# Varying a minibinder against a phage transglycosylase domain

The target is transglycosylase SLT domain 1 from an uncultured Caudovirales phage.

Target sequence: MPAHTEAATRGDCPQHHAILKRYGLPPKIFGPIAYRESRCSFTSISAIRKSTGRPDVGLLQIQGSWKTVTHRVCRLKPNENHIVALTRPDCQLRVAAYLYADGKGLGHWRATSGTHG

Starting minibinder sequence: DIEWIGLDDKNAELEMLIDEDDGVYLRVIMERDDDGDDLTLIVSLSDEDGFPVPGVEVSYDEKKQRFTFKLVDDDGNELYVVTVNRDGTVRIR

Computed backbone of the complex, before any changes:
């Protein structure tokens, strides 16, 4: 059946399922989000967003406006740039896990979660 | 050397192996919103699986709002420099 063959090219970043799970990010939910946000790349960087004046960064396209959260969650030194730090898998996924747990859940990824909400 | 400045397509994706020895891929996603007002451009330099590569240096200049990837060789020569600029342009040299 062609559908199973097409599923092999999937939009769910299977190479990242184990690391997503390690950080408490369910792969069945976050795999497809990562594909749509970054095409599975931890080093993805968007053009500057007018609303924040900063790019969205990484596998899950974390908004660059999350400076204080990123510094705290990733334990950055004061001189480290949080935009650069968000390209690192550990920092990306720690921040994503923080946002996932913050009461909005998938609301941080509403456009790409498939749940619209 | 590739120079990719501004995409006209509604949706475009590029994936290109730019360093065979280190396994570095350039990926670019361009999406134009439904109104055609904004171009969303997303760029990465990473390995085949999407992980960071040690030979790729990343930096961000807050004042210029410019993100830079530099692929360097063992001698420190810049093999590729990819810049994502404030105006949304991407330059590869």
């Amino acid at each position: 059946m062609p559908a199973h063959t097409e599923a092999a090219t999937r939009g769910d970043c299977p190479q990242h399922h184990a690391i997503l799970k390690r950080y408490g990010l369910p792969p069945k939910i976050f795999g497809p989000i990562a594909y749509r946000e970054s095409r599975c790349s931890f080093t993805s960087i968007s053009a500057i967003r007018k609303s924040t004046g900063r790019p969205d960064v990484g596998l899950l396209q974390i908004q660059g406006s999350w400076k204080t959260v990123t510094h705290r969650v990733c334990r950055l030194k004061p001189n480290e740039n949080h935009i650069v730090a968000l390209t690192r898998p550990d920092c990306q996924l720690r921040v994503a896990a923080y946002l996932y747990a913050d009461g909005k859940g998938l609301g941080h990824w509403r456009a790409t979660s498939g749940t619209h909400g | 050397d590739i120079e990719w400045i501004g995409l006209d397509d509604k949706n475009a994706e590029l994936e290109m192996l730019i360093d065979e020895d280190d396994g570095v891929y350039l990926r670019v996603i361009m999406e134009r919103d439904d109104d055609g007002d904004d171009l969303t451009l997303i760029v990465s330099l990473s390995d085949e699986d999407g992980f960071p590569v040690p030979g790729v240096e990343v930096s961000y200049d807050e004042k210029k709002q410019r993100f830079t990837f530099k692929l360097v060789d063992d001698d420190g020569n810049e093999l590729y420099v990819v810049t994502v600029n404030r105006d949304g342009t991407v330059r590869i040299r």

All structures and changes in binding described here are computed predictions, and none has been checked by experiment.

## Strand 4 and the loop at position 62

The first variant carries S44K, on binder strand 4, and is far inferior to the starting design by the score. The binder's serine hydrogen-bonds to target S41 and rests against target T43 and S44. With lysine there, the calculation cannot place the binder reliably. A long, charged side chain probably does not fit so close to this target loop. The starting sequence remains the working design, the best so far and the basis for the next substitution.

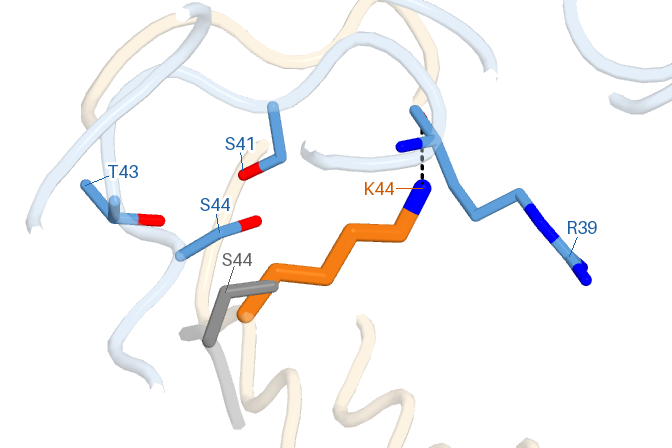
Binder S44K beside target R39, S41, T43 and S44, with the old side chain in gray, the new one in orange and target residues in blue. Dashes in these pictures mark polar contacts in a single prediction; the discussion ignores those that don't recur across predictions.

E62D, in a binder loop, leaves the modelled interaction about as strong as before. Glutamate forms a salt bridge with target R54, whereas the shorter aspartate hydrogen-bonds to target N81. One polar contact may compensate for the other, and the negative charge is preserved. The working design keeps E62.

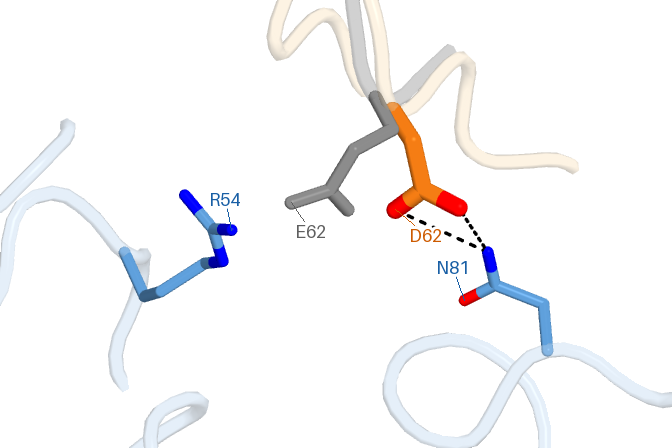
Binder E62D with target R54 and N81.

With S44I, the modelled interaction gets much weaker. Isoleucine touches target S41 but has no hydroxyl to hydrogen-bond with it, and the contacts with target T43 and S44 disappear. Binder S46 also loses its hydrogen bond to target S41, and binder E13 its salt bridge to target R39, although binder I42 and F67 find new contacts. Since lysine and isoleucine both fare badly, the site appears to need a small residue, perhaps a polar one. Serine stays.

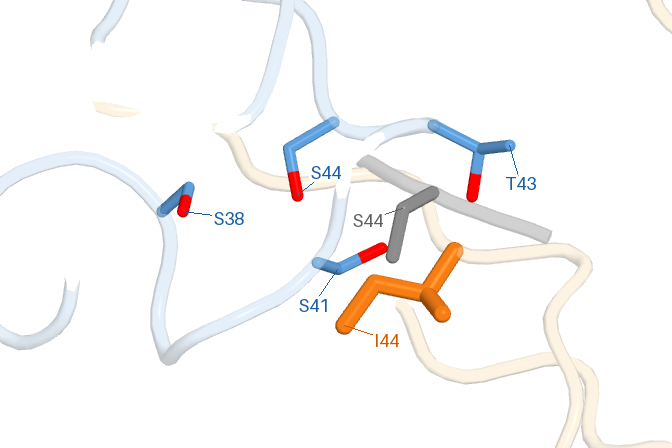
Binder S44I with target S38, S41, T43 and S44.

## The loops and the strand pairing

N11D, in a binder loop, is favored by the calculation. Neither asparagine nor aspartate makes a lasting contact with the target. Elsewhere, binder L41 gains a contact with target A47, while binder E31 loses its salt bridge to target R39 and binder F51 loses touch with target P89. The added negative charge could act at a distance or shift the binder slightly, but the contacts do not establish a cause. This variant becomes the working design.

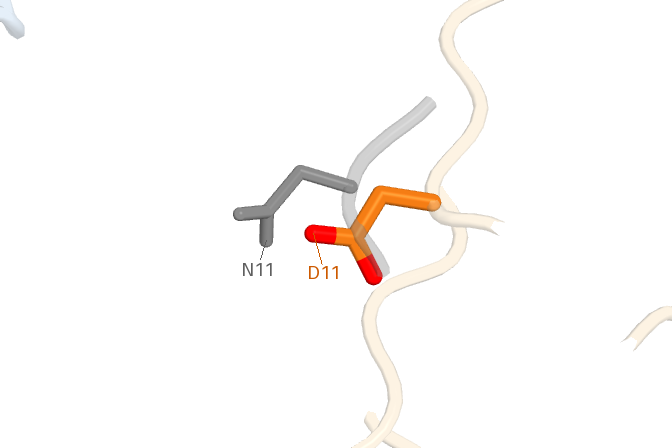
Binder N11D, with no target residue near enough to be drawn.

The calculation strongly disfavors L41I, on strand 4. Both residues form a backbone hydrogen bond with target A47, but only leucine also nestles against that alanine. Isoleucine branches closer to the backbone, so the same atoms in a different shape may fit less well. A restored salt bridge from binder E31 to target R39 and a contact from binder R86 to target I48 do not offset the change, and L41 is retained.

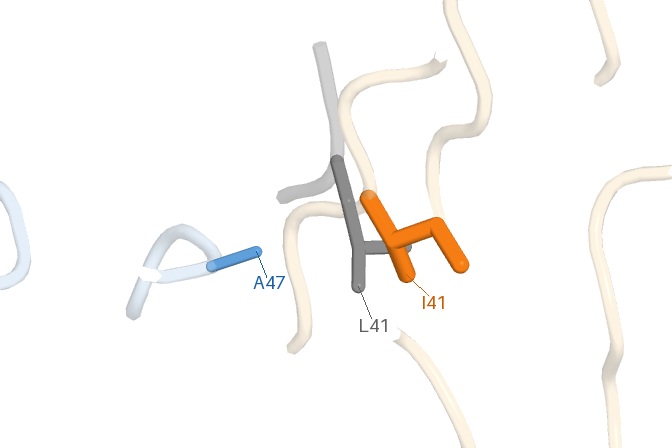
Binder L41I with target A47.

F51G, in the loop after strand 4, is inferior by the score. The phenylalanine ring lies against target H16 and F42, while glycine only grazes target F42 and T43. The neighboring binder P52 also loses its contacts with those last two residues. Removing the ring probably leaves an aromatic patch uncovered and loosens the loop, so the working design keeps F51.

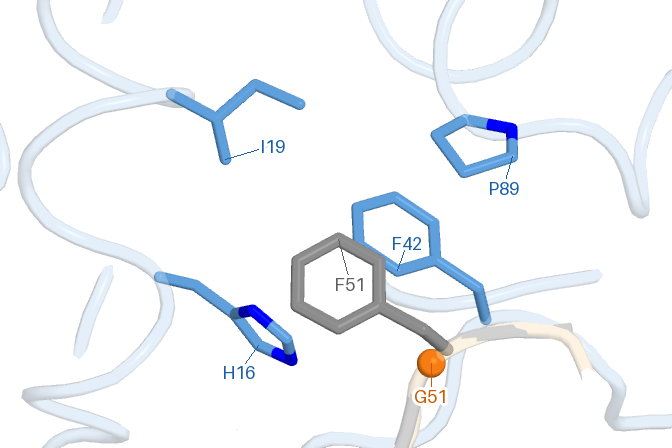
Binder F51G with target H16, I19, F42 and P89.

E62Q makes the modelled interaction much weaker. Glutamine still lies against target R54 but, being neutral, cannot form the salt bridge. Contacts from binder L41 to target A47 and from binder F67 to target T87 also go, while the bridge from binder E31 to target R39 returns. Aspartate is tolerated here without bridging to R54, which suggests that negative charge matters more than that particular pairing. The substitution is dropped.

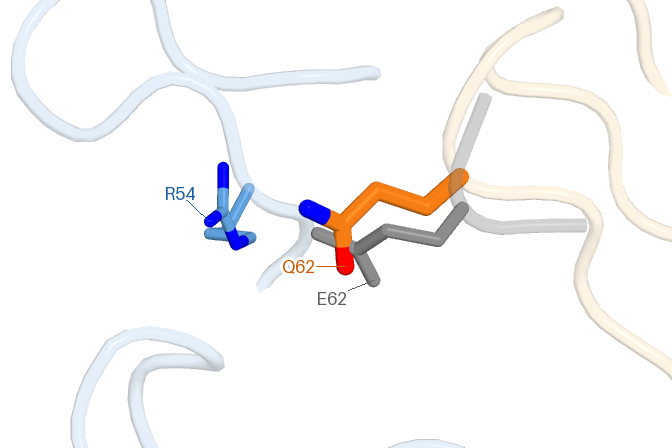
Binder E62Q with target R54.

## Across the face of the sheet

F67V, on strand 6, is neither favored nor disfavored by the calculation. Phenylalanine reaches target I45, I83 and T87, whereas valine reaches only I45. Binder V58 loses its contact with target V84, but binder V84 gains one with target A47, and binder E31 bridges to target R39. These gains may balance the losses, or the contact with I45 may be the one that counts most. With no advantage to valine, F67 stays.

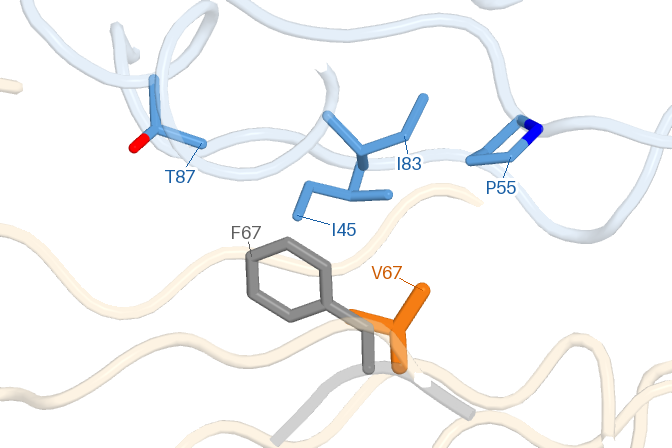
Binder F67V with target I45, P55, I83 and T87.

The variant with S59I, on strand 5, is inferior to the working design by the score. Serine just brushes target V84, and isoleucine makes no consistent contact with the target. The larger hydrophobic side chain thus adds nothing to the interface, though so small a change in contacts does not explain the decline. S59 is kept.

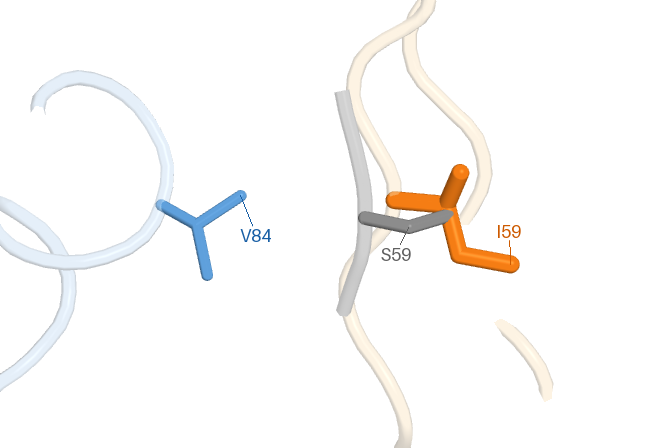
Binder S59I with target V84.

When I29R is made on strand 3, the modelled interaction gets weaker. Isoleucine lies against target R39. Arginine keeps that contact and adds a hydrogen bond to the backbone of target E37, but it brings its own positive charge close to R39. Repulsion plausibly outweighs the new bond, and binder L41 also loses its side-chain contact with target A47. The working design retains I29.

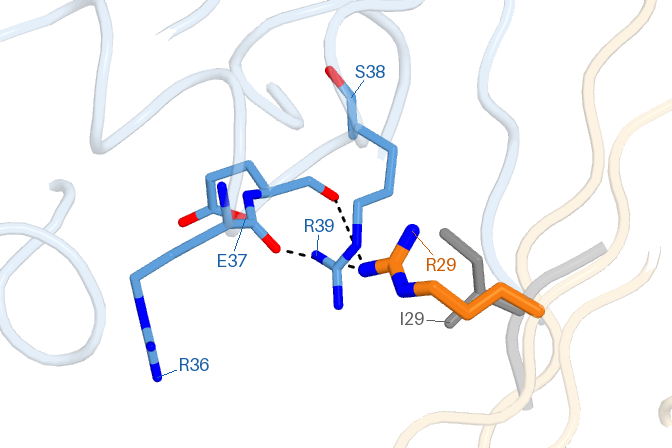
Binder I29R with target R36, E37, S38 and R39.

## Along the edge of strand 4

V43I is disfavored by the calculation. Binder position 43 pairs with target I45 through a backbone hydrogen bond, which survives the substitution. Farther off, binder L41 no longer rests against target A47, and binder E31 regains its bridge to target R39. The extra carbon brings no new contact of its own and may disturb the fit of the strand, so it is not carried forward.

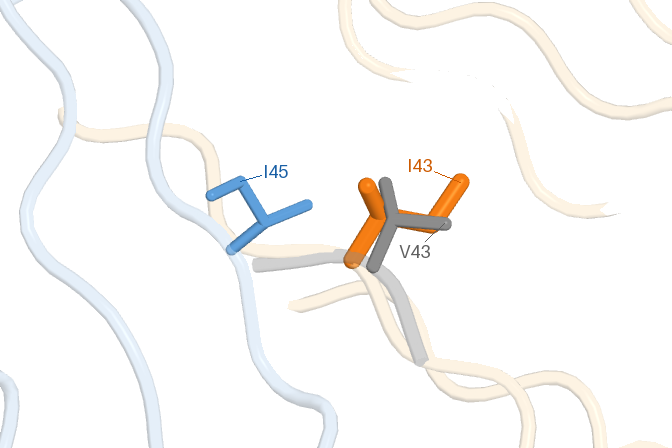
Binder V43I with target I45.

V43R likewise gives a weaker modelled interaction. Arginine keeps the backbone pairing and adds hydrogen bonds to the backbone of target I45 and S46. However, binder S46 loses its hydrogen bond to target S41, binder Y60 its contact with target P55, and binder F67 its contact with target T87. Both replacements for V43 are larger than valine and both cost contacts elsewhere, suggesting that space is limited. Valine remains.

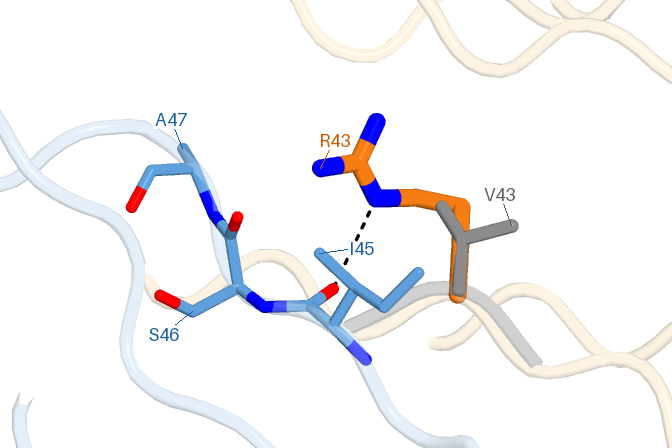
Binder V43R with target I45, S46 and A47.

By the score, L45K is far inferior. The binder's leucine forms a hydrogen bond through its backbone to target T43, and the lysine variant yields no trustworthy model of the complex. Lysine could in principle make the same backbone bond, so the side chain is the likely cause, perhaps because a charge disrupts hydrophobic packing that supports the strand. L45 stays in place.

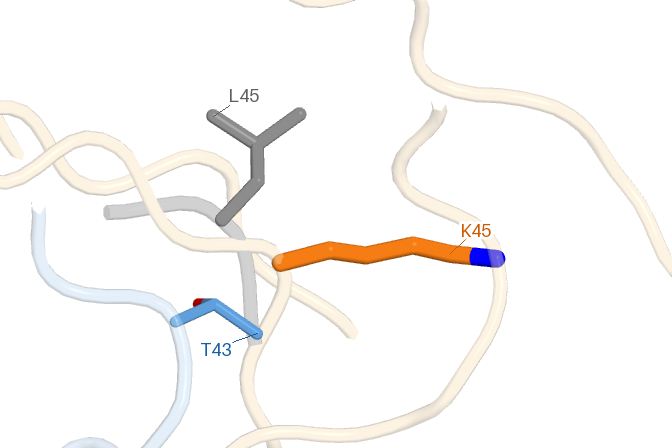
Binder L45K with target T43, shown with the variant laid onto the working design's pose.

## Strand 5 and its surroundings

Y60F, on strand 5, makes the modelled interaction stronger. Tyrosine lies against target P55 and I83 and hydrogen-bonds through its backbone to target N81. Phenylalanine preserves all of this and also meets target R54. The tyrosine hydroxyl has no evident partner on the target, so removing it may let the ring settle into this largely nonpolar site without burying a polar group. The working design now carries Y60F along with N11D.

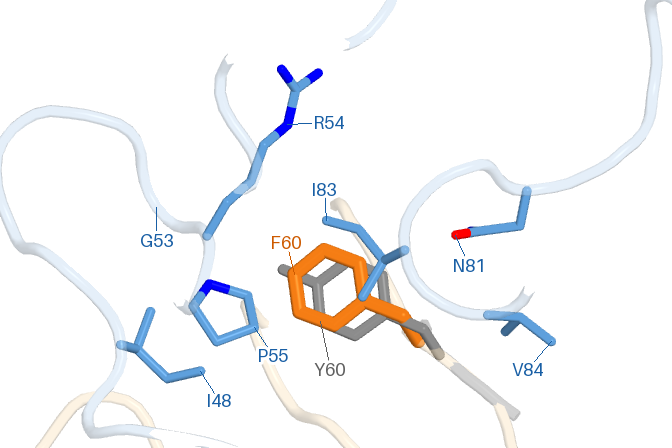
Binder Y60F with target I48, G53, R54, P55, N81, I83 and V84.

V58P, on the same strand, is about level with the working design by the score. Valine and proline both sit against target V84. Proline often disrupts strands, but here it seems to serve as another compact, nonpolar surface. It offers no gain, so V58 is retained.

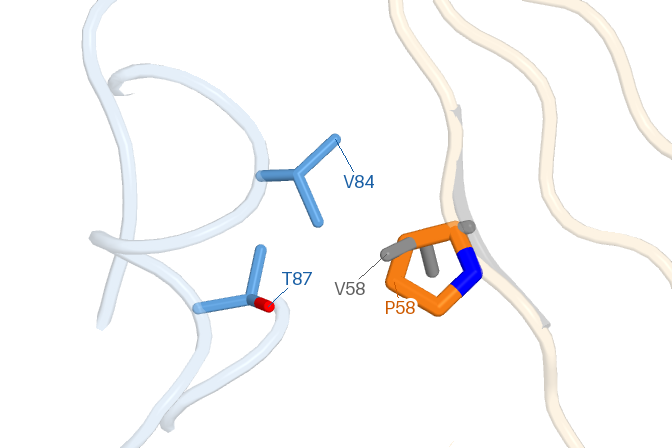
Binder V58P with target V84 and T87.

S44M, back on strand 4, is strongly disfavored by the calculation. In the current working design, the binder's serine rests against target S44 and no longer holds a steady hydrogen bond to target S41. Even so, methionine leaves the binder without a well-defined position on the target. Charged, branched and flexible nonpolar replacements all fare badly here, which points to size as the shared problem. Serine is kept again.

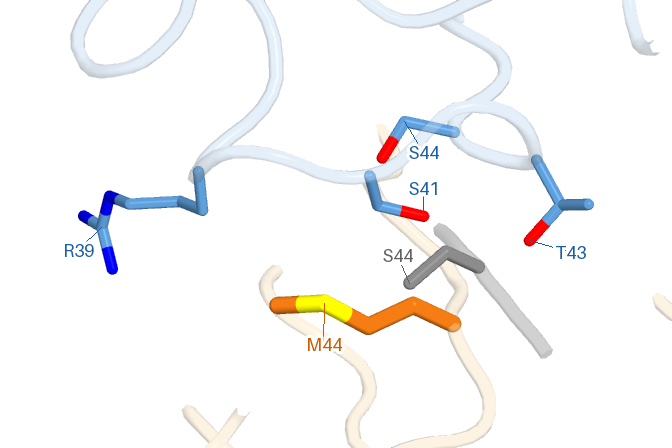
Binder S44M with target R39, S41, T43 and S44.

## The surface around target I45 and I48

With R86Q, in a binder loop, the modelled interaction gets much weaker. Arginine only skims target I48, while glutamine sits more firmly against it. The wider interface shifts too: binder L41, I42 and V84 lose contacts with target S46, S38 and I45, respectively. In exchange, binder E13 bridges to target R39, binder L41 forms a backbone hydrogen bond with target A47, and binder I42 meets target S44. This mixed picture does not account for so large a decline. R86 stays.

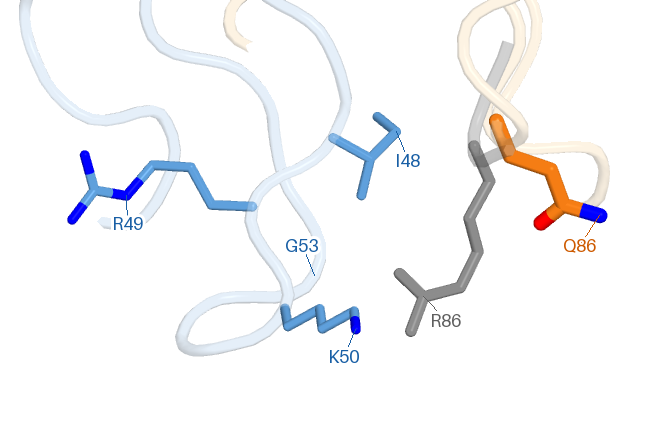
Binder R86Q with target I48, R49, K50 and G53.

F69Y, on strand 6, is inferior by the score. Both rings lie against target T43 and I45, and the tyrosine hydroxyl adds a hydrogen bond to the backbone of T43. Binder E13 and E31 gain salt bridges to target R39, and binder T40 meets target R49. Yet binder L39, L41 and I42 lose their contacts with target A47, S46 and S38, respectively. Making room for the hydroxyl may displace strand 4, and the substitution is not adopted.

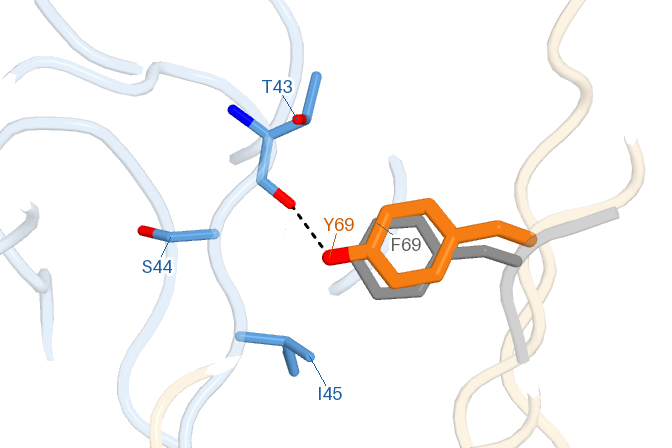
Binder F69Y with target T43, S44 and I45.

## The resulting interface

The best design overall carries N11D and Y60F. It is superior to the starting design by the score, and its interface is predicted with confidence.

Final sequence: DIEWIGLDDKDAELEMLIDEDDGVYLRVIMERDDDGDDLTLIVSLSDEDGFPVPGVEVSFDEKKQRFTFKLVDDDGNELYVVTVNRDGTVRIR

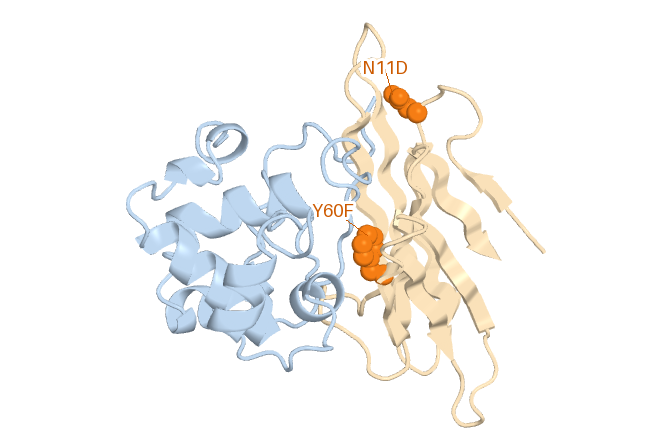
The whole final complex, with the target in pale blue, the binder in pale orange and the side chains that differ from the start as orange spheres.

The predictions favor a binder that holds strand 4 closely against the target loop from S41 to A47. Binder V43 and L45 supply backbone hydrogen bonds to target I45 and T43, and binder S46 bonds to target S41. On this strand, the calculation prefers leucine at 41 and 45, compact valine at 43 and small serine at 44. The following loop adds backbone bonds from binder D49 and G50, and does better with the F51 ring covering target H16 and F42.

Beside the strand, the predictions favor nonpolar side chains. Phenylalanine is preferred to tyrosine both at binder position 60, against target R54, P55 and I83, and at 69, against target T43 and I45. Positions 58 and 67 are more forgiving, accepting proline and valine, respectively. An acidic residue suits binder position 62, near target R54. Binder D11, S59 and R86 are also preferred over the alternatives tried, for reasons their contacts leave unclear.

The changes to avoid, according to the predictions, are added bulk at binder positions 43 and 44, isoleucine at 41, lysine at 45, removal of the ring at 51, loss of the charge at 62 and a positive charge at 29, next to target R39. An extra hydrogen bond, or a salt bridge to target R39, is not enough on its own, as several disfavored variants gain one. The calculation tends to favor designs that preserve the close fit of the strand and the nonpolar contacts around it.